# Fitting a minibinder to Arp2/3 subunit 5

How do you cover a surface where oily side chains sit among polar and charged ones? A binder has to bury the hydrocarbon while leaving each polar group either a partner or access to water. That was the problem posed by a mostly helical site on actin-related protein 2/3 complex subunit 5, part of the machinery that branches actin filaments.

Target sequence: MSHRKINVDQYDDEDAFVDENQTASGPTADSAQVEADVNSRAAEVRNYLSRGDVAGAVAKALENPPAGRALQTVKDRNTATVMEALAAARSTDIINIVKGLSTQQMDILMKYIYRGMGSPELYNSAILLTWHEKATEVGGLGGIVRALTDRKTV

The starting minibinder, 89 residues long: SERLEKLVKILEKHLDEFIEAVEKNSLELMRKAFRKMRKEVDSPDELEEGAMLTMSVLVKHARKNGYSKKEIIQLMKLFVKAFEDVVNE

This is the structural model for those sequences.
């Protein structure tokens, strides 16, 4: 599968596929920047964790996520960084960490909980449920959730 | 906040269908509920926000109705799979 006599690069295939949809829109340069940013964030998160600053690690992991047209491998790498930070927290500390997050970081957290639940072979779903419940309690959705649940008694 | 109020009203219309999908552990019923919600929102971002609200409501409902931790984890996995299927249609 590697490219011996190609031609190139890259992704294997033949001919000239000049890839107009990937070159002209400039996604190559943006992709490299996004990947570098994700790698830098992973290093910063690990630095926070090495100092025992789990709250700092979580907050950093939830900044500027790769989104939109970013490569799936880069998105998966950032997911692993976020999950590493979430898994480092003691359960008794989760509520206070969540209270320190901005509204934007809370929205990003919920998206990553959702994403991590999609890969249960990689990430512990019980830890993610705990984060989900504490984030819902702190983020103001708890009152709305309670109101809707009270209406739908089964 | 106004967007959240809109999403709450949309969810109220379809909540019984989401609950039925959870009770029956039915991926297809969950997909159907998501398709109905998708018709009521204005963008994919709004659908994702609605999904996140809906998951919070379903988890709380399940706790209230005596679901075990394992059963709640199962409903979350079912929910995520159904949402991904609908988004990728």
């Amino acid at each position: 599968m590697s490219h011996r006599k190609i031609n190139v690069d890259q992704y294997d295939d033949e001919d000239a596929f000049v890839d107009e949809n990937q070159t002209a829109s400039g996604p190559t340069a943006d992709s490299a920047q996004v990947e570098a940013d994700v790698n830098s964030r992973a290093a910063e998160v690990r630095n926070y964790l090495s100092r025992g600053d789990v709250a700092g690690a979580v907050a950093k992991a939830l900044e500027n996520p790769p989104a939109g047209r970013a490569l799936q491998t880069v998105k998966d790498r950032n997911t692993a960084t976020v999950m590493e930070a979430l898994a480092a927290a003691r359960s008794t500390d989760i509520i206070n960490i969540v209270k320190g997050l901005s509204t934007q970081q809370m929205d990003i957290l919920m998206k990553y909980i959702y994403r991590g639940m999609g890969s249960p072979e990689l990430y512990n779903s019980a830890i993610l449920l705990t984060w989900h419940e504490k984030a819902t309690e702190v983020g103001g959705l708890g009152g709305i959730v309670r109101a809707l649940t009270d209406r739908k008694t089964v | 906040s106004e967007r959240l109020e809109k999403l709450v009203k949309i969810l109220e219309k379809h909540l019984d269908e989401f609950i039925e999908a959870v009770e029956k552990n039915s991926l297809e019923l969950m997909r159907k509920a998501f398709r109905k919600m998708r018709k009521e929102v204005d963008s994919p971002d709004e659908l994702e926000e609605g999904a996140m609200l809906t998951m919070s409501v379903l988890v709380k409902h399940a706790r209230k109705n005596g679901y075990s931790k394992k059963e709640i984890i199962q409903l979350m996995k079912l929910f995520v799979k159904a949402f991904e299927d609908v988004v990728n249609e």

All the structures and outcomes here were predicted by computation, and none was measured in a laboratory. Each mutant carried one swap and was compared with the reference, the best design up to that point. Swaps always refer to binder residues.

## 1. V59A

V59, on the binder's third helix, rested against the target's H132. With alanine there, the mutant ranked far lower, and the starting design remained the reference. No reliable binding pose emerged. Alanine lacks valine's two branching methyl groups, so the swap probably removed useful packing.

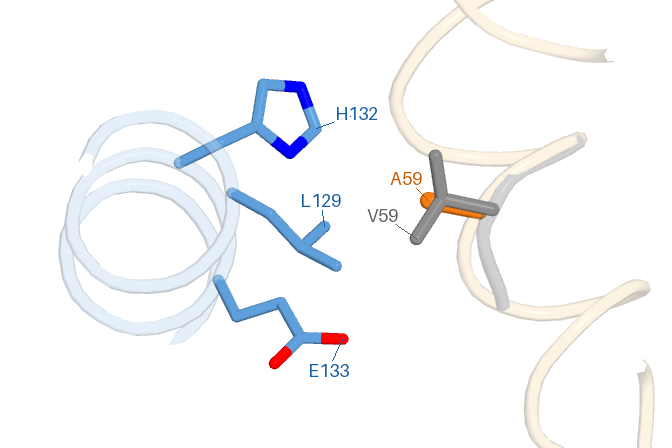
V59A laid onto the earlier pose, with the old side chain in gray, the new one in orange and target residues L129, H132 and E133 in blue. In every panel, a dashed line is a polar contact in that particular model; some don't hold up in repeat predictions, and the text doesn't count them.

## 2. S56A

On the same helix, S56 made a hydrogen bond to the target's T136. Removing its hydroxyl gave a mutant that ranked higher and became the reference.

A56 only grazed target residues H132, T136 and V145. A hydroxyl must shed water to enter an interface, and this hydrogen bond may not have repaid that cost. Alanine also favors helices more than serine does, while taking up little room.

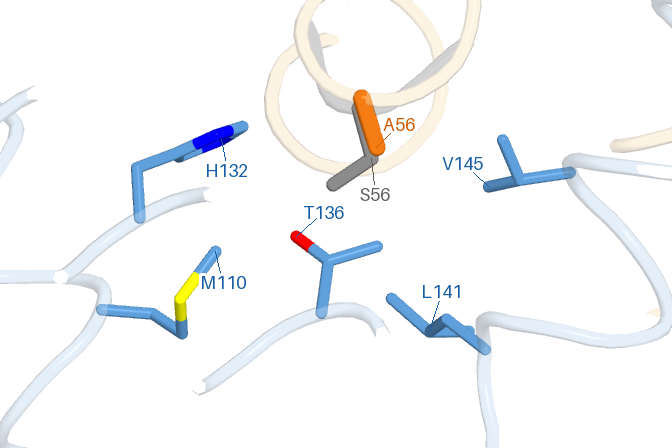
S56A with target residues M110, H132, T136, L141 and V145.

## 3. M76L

M76 reached from the binder's fourth helix to the target's M117, L129 and H132. The leucine mutant ranked far lower and was dropped. It could not be placed on the target with confidence. Both side chains are hydrophobic, so shape was the likely issue: slender, flexible methionine can thread between neighbors where branched leucine may not fit.

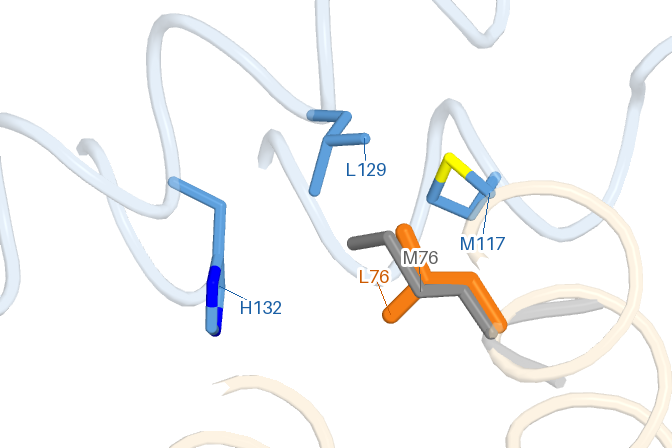
M76L laid onto the earlier pose, beside target residues M117, L129 and H132.

## 4. V59R

In the reference carrying A56, the binder's V59 lay against the target's E133. Arginine in its place ranked lower, so valine stayed.

R59 touched target residues L129, H132 and E133 and formed hydrogen bonds to H132 and T136, but no salt bridge to E133. Confining a long, charged side chain may have cost more than the added contacts returned.

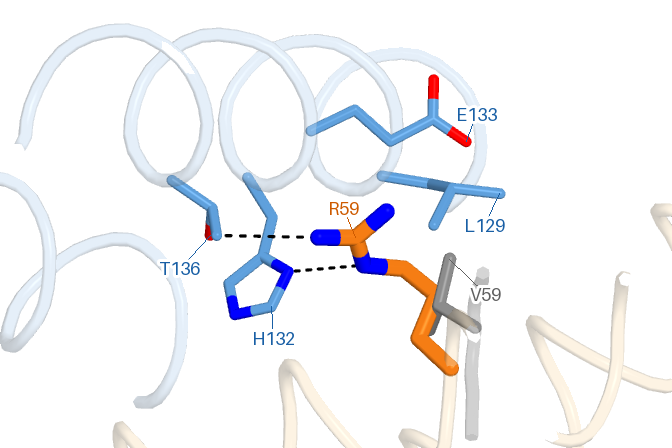
V59R with target residues L129, H132, E133 and T136.

## 5. V59A

This swap again shortened V59, now with A56 present and the valine contacting the target's E133. Once more the mutant ranked far lower, lacked a dependable pose and was set aside. Together with the arginine result, this suggested that the position needed a compact hydrophobic group with more bulk than alanine.

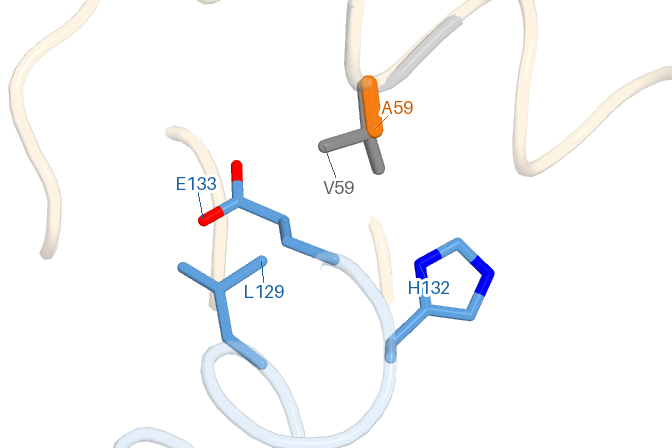
V59A laid onto the earlier pose, near target residues L129, H132 and E133.

## 6. L4F

L4, on the binder's first helix, sat on the hydrophobic patch formed by the target's L141 and I144. Phenylalanine ranked lower and was not kept.

The ring met the same residues, so the contacts alone did not explain the drop. Perhaps a flat, rigid ring followed this aliphatic surface less closely than leucine did.

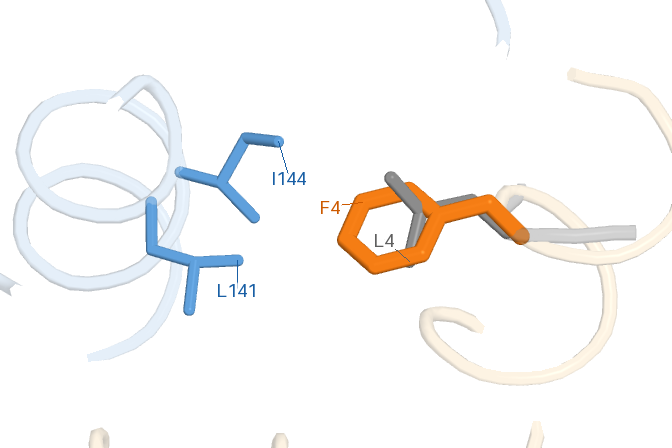
L4F with the old binder laid onto the new pose, beside target residues L141 and I144.

## 7. M52W

M52, on the third helix, nestled against the target's M110, K111 and Y114, and its backbone made a hydrogen bond to Y114. Tryptophan sent the mutant far lower in the ranking, leaving the reference unchanged. There was no trustworthy pose to inspect, but the bulky double ring plausibly could not fit the space methionine had occupied.

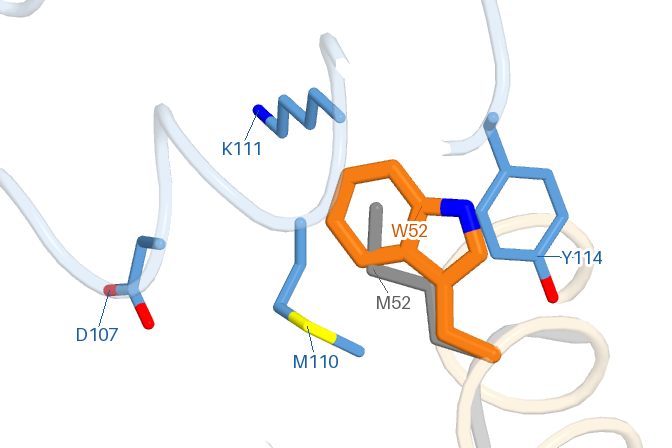
M52W laid onto the earlier pose, among target residues D107, M110, K111 and Y114.

## 8. V80S

The fourth helix's V80 touched the target's M117. Replaced by serine, it gave a mutant that ranked far lower and was discarded. The bound arrangement was uncertain. A small polar side chain was probably a poor cover for this hydrophobic part of the target.

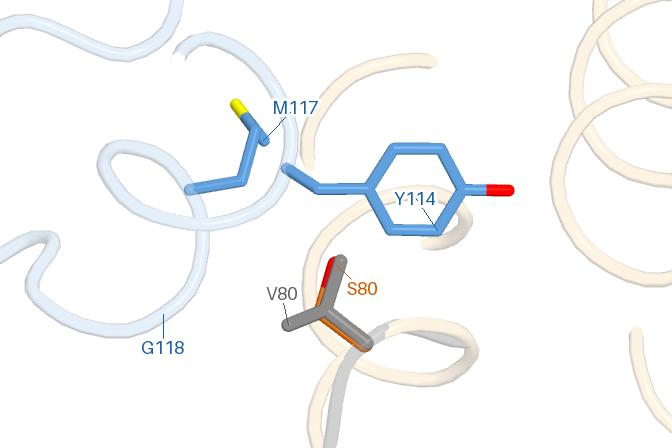
V80S laid onto the earlier pose, facing target residues Y114, M117 and G118.

## 9. V80L

The same valine, still against the target's M117, was next changed to leucine. This mutant ranked about level with the reference, and V80 was retained.

L80 leaned on the target's Y114 instead. Elsewhere, binder M52 lost its contact with target K111, and binder M55 lost its contact with target H132. Keeping a hydrophobic side chain seemed to preserve the interface, while the extra size rearranged it without a clear benefit.

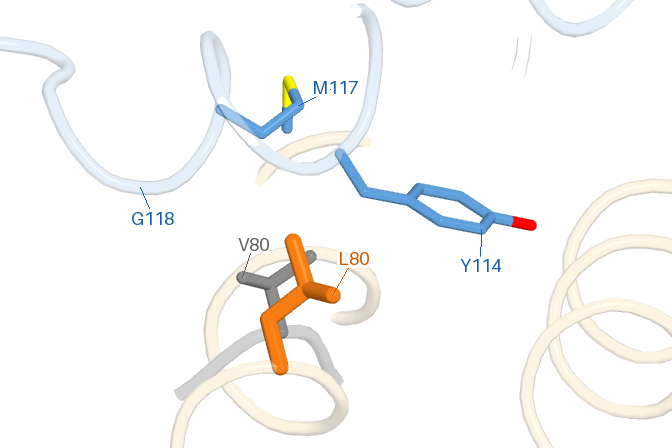
V80L with target residues Y114, M117 and G118.

## 10. K77H

K77, on the fourth helix, lay against P120 in a target loop. With histidine, the mutant ranked far higher and took over as the reference, now carrying S56A and K77H.

H77 kept the P120 contact, added one with the target's M117 and made a hydrogen bond to its S125. Histidine offers a flat face for packing and ring nitrogens for hydrogen bonding, with less flexibility to lose than lysine. That combination likely suited this partly oily, partly polar corner.

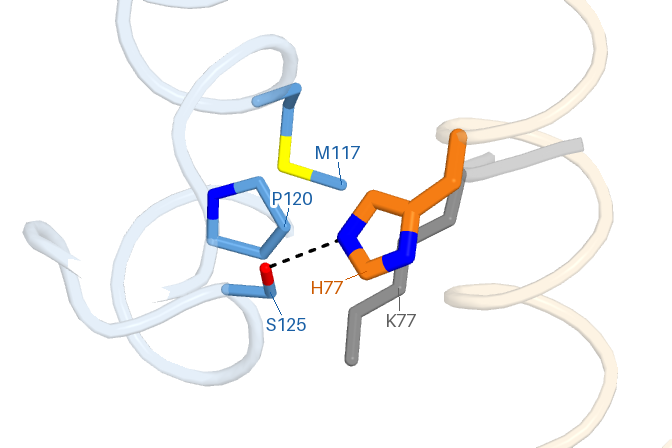
K77H with target residues M117, P120 and S125.

## 11. I73N

One helical turn away, the binder's I73 covered the target's S125 and A126. Asparagine ranked far lower, and isoleucine stayed. No convincing pose was found. The amide probably could not replace isoleucine's nonpolar packing, and asparagine's weaker preference for helices may have added to the loss.

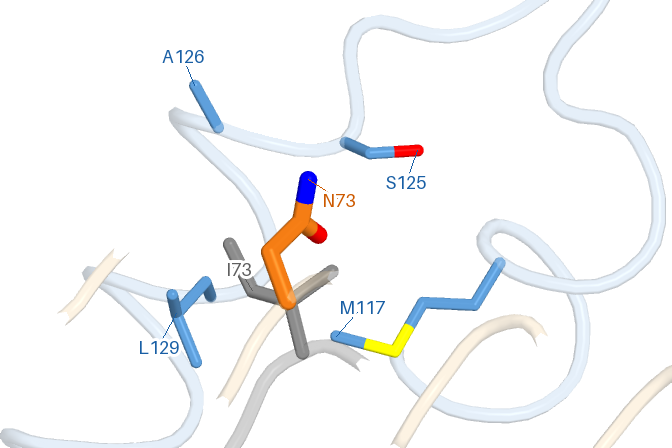
I73N laid onto the earlier pose, beside target residues M117, S125, A126 and L129.

## 12. K60R

K60, on the third helix, ran along the target's V145 and T149. Arginine left the ranking essentially unchanged and was not carried forward.

R60 kept those contacts, reached the target's R146, and formed a hydrogen bond to T149 and a salt bridge with D150. Binder D16 also gained a salt bridge with target K152. The richer contacts did not account for the flat result, though such polar pairings may do little more than replace interactions with water.

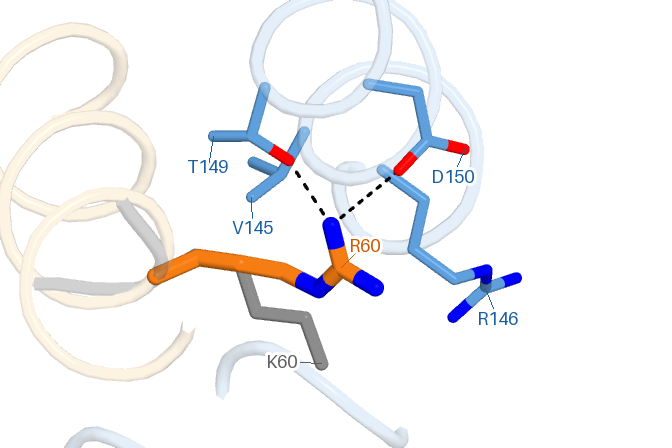
K60R with target residues V145, R146, T149 and D150.

## 13. A56Y

The binder's A56 made only glancing contact with the target's H132, T136 and V145. A tyrosine here ranked far lower, so alanine remained.

Y56 pressed against those residues and the target's G142, while binder V59 lost its contact with target E133. The ring may have acted as a wedge between closely approaching helices. Alanine's advantage over both serine and tyrosine pointed to a spot suited to something small and nonpolar.

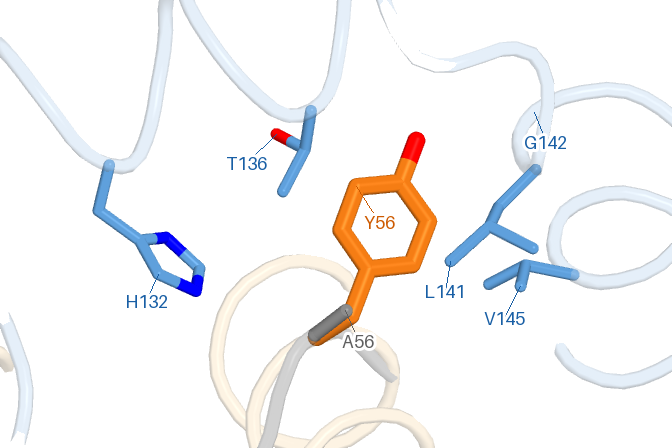
A56Y with target residues H132, T136, L141, G142 and V145.

## 14. E48L

E48, on the third helix, just brushed the target's K111. The leucine mutant ranked lower and was left behind.

L48 made fuller contact with K111, and the binder's L15, D16 and I19 gained contacts with the target's K152, including a salt bridge from D16. These gains did not explain the decline. One possibility is that glutamate's negative charge complemented the target's K111 and R115 even without close packing.

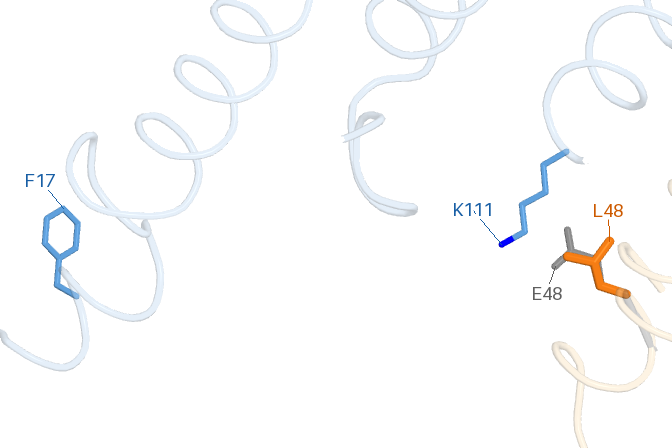
E48L with target residues F17 and K111.

## 15. F79N

In the current reference, F79 on the fourth helix had no consistent contact with the target. Swapping it for asparagine produced a mutant that ranked higher and became the new reference.

N79 lay against the target's Y114 and formed a hydrogen bond to it. Binder A51 also gained contact with Y114, and binder V80 with target G118. The smaller amide probably gave the tyrosine a polar partner while letting the neighboring surfaces settle together.

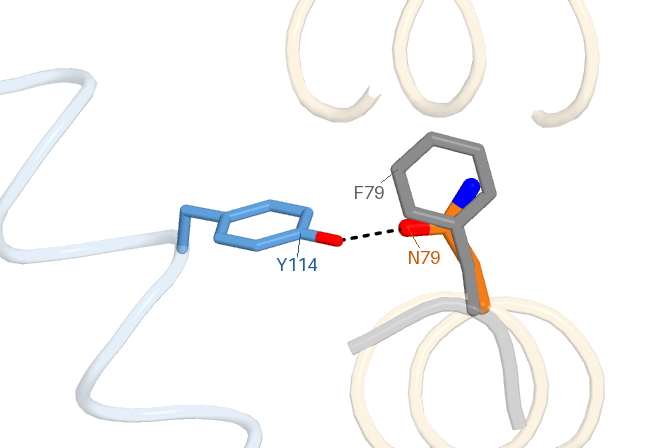
F79N with target residue Y114.

## What this target wants from a binder

The best design combined S56A, K77H and F79N. It ranked far higher than the start, and its interface was predicted with confidence.

Final sequence: SERLEKLVKILEKHLDEFIEAVEKNSLELMRKAFRKMRKEVDSPDELEEGAMLTMAVLVKHARKNGYSKKEIIQLMHLNVKAFEDVVNE

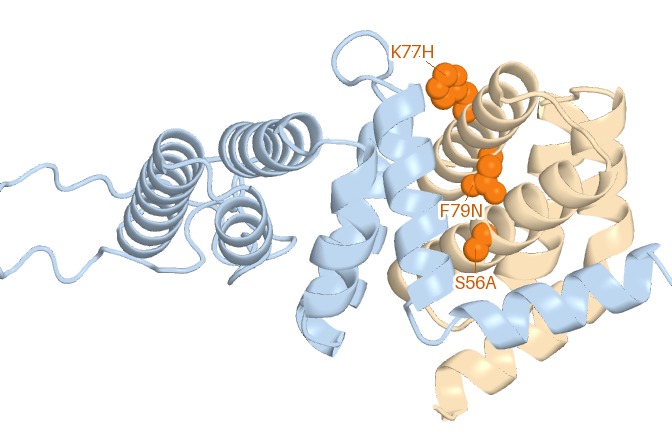
The whole final complex, with the target in pale blue, the binder in pale orange and the side chains that differ from the start as orange spheres.

The predictions favored a hydrophobic center of closely matched shapes on the binder's third and fourth helices. That meant flexible methionines at 52 and 76, against the target's M110 and Y114 and its M117 and L129, respectively. It also meant valine at 59 by the target's H132, isoleucine at 73 by A126, and valine or leucine at 80 by Y114. On the first helix, leucine at 4 was preferred to phenylalanine, and on the third, position 56 did best as a small alanine.

The favored polar additions were compact side chains that both packed and made hydrogen bonds: histidine at 77 for the target's M117, P120 and S125, and asparagine at 79 for its Y114. In the final model, binder E48, R63 and K64 formed salt bridges with target R115, E133 and D150, respectively, though only E48 was tested by a swap.

The predictions argued against shrinking the central hydrophobic residues or making them polar, against leucine at 48 or 76 and arginine at 59, and against large rings at 52 or 56. Extra contacts alone were a poor guide to predicted binding, which appeared to depend more on matching each side chain's size, shape and polarity to its own patch of the target.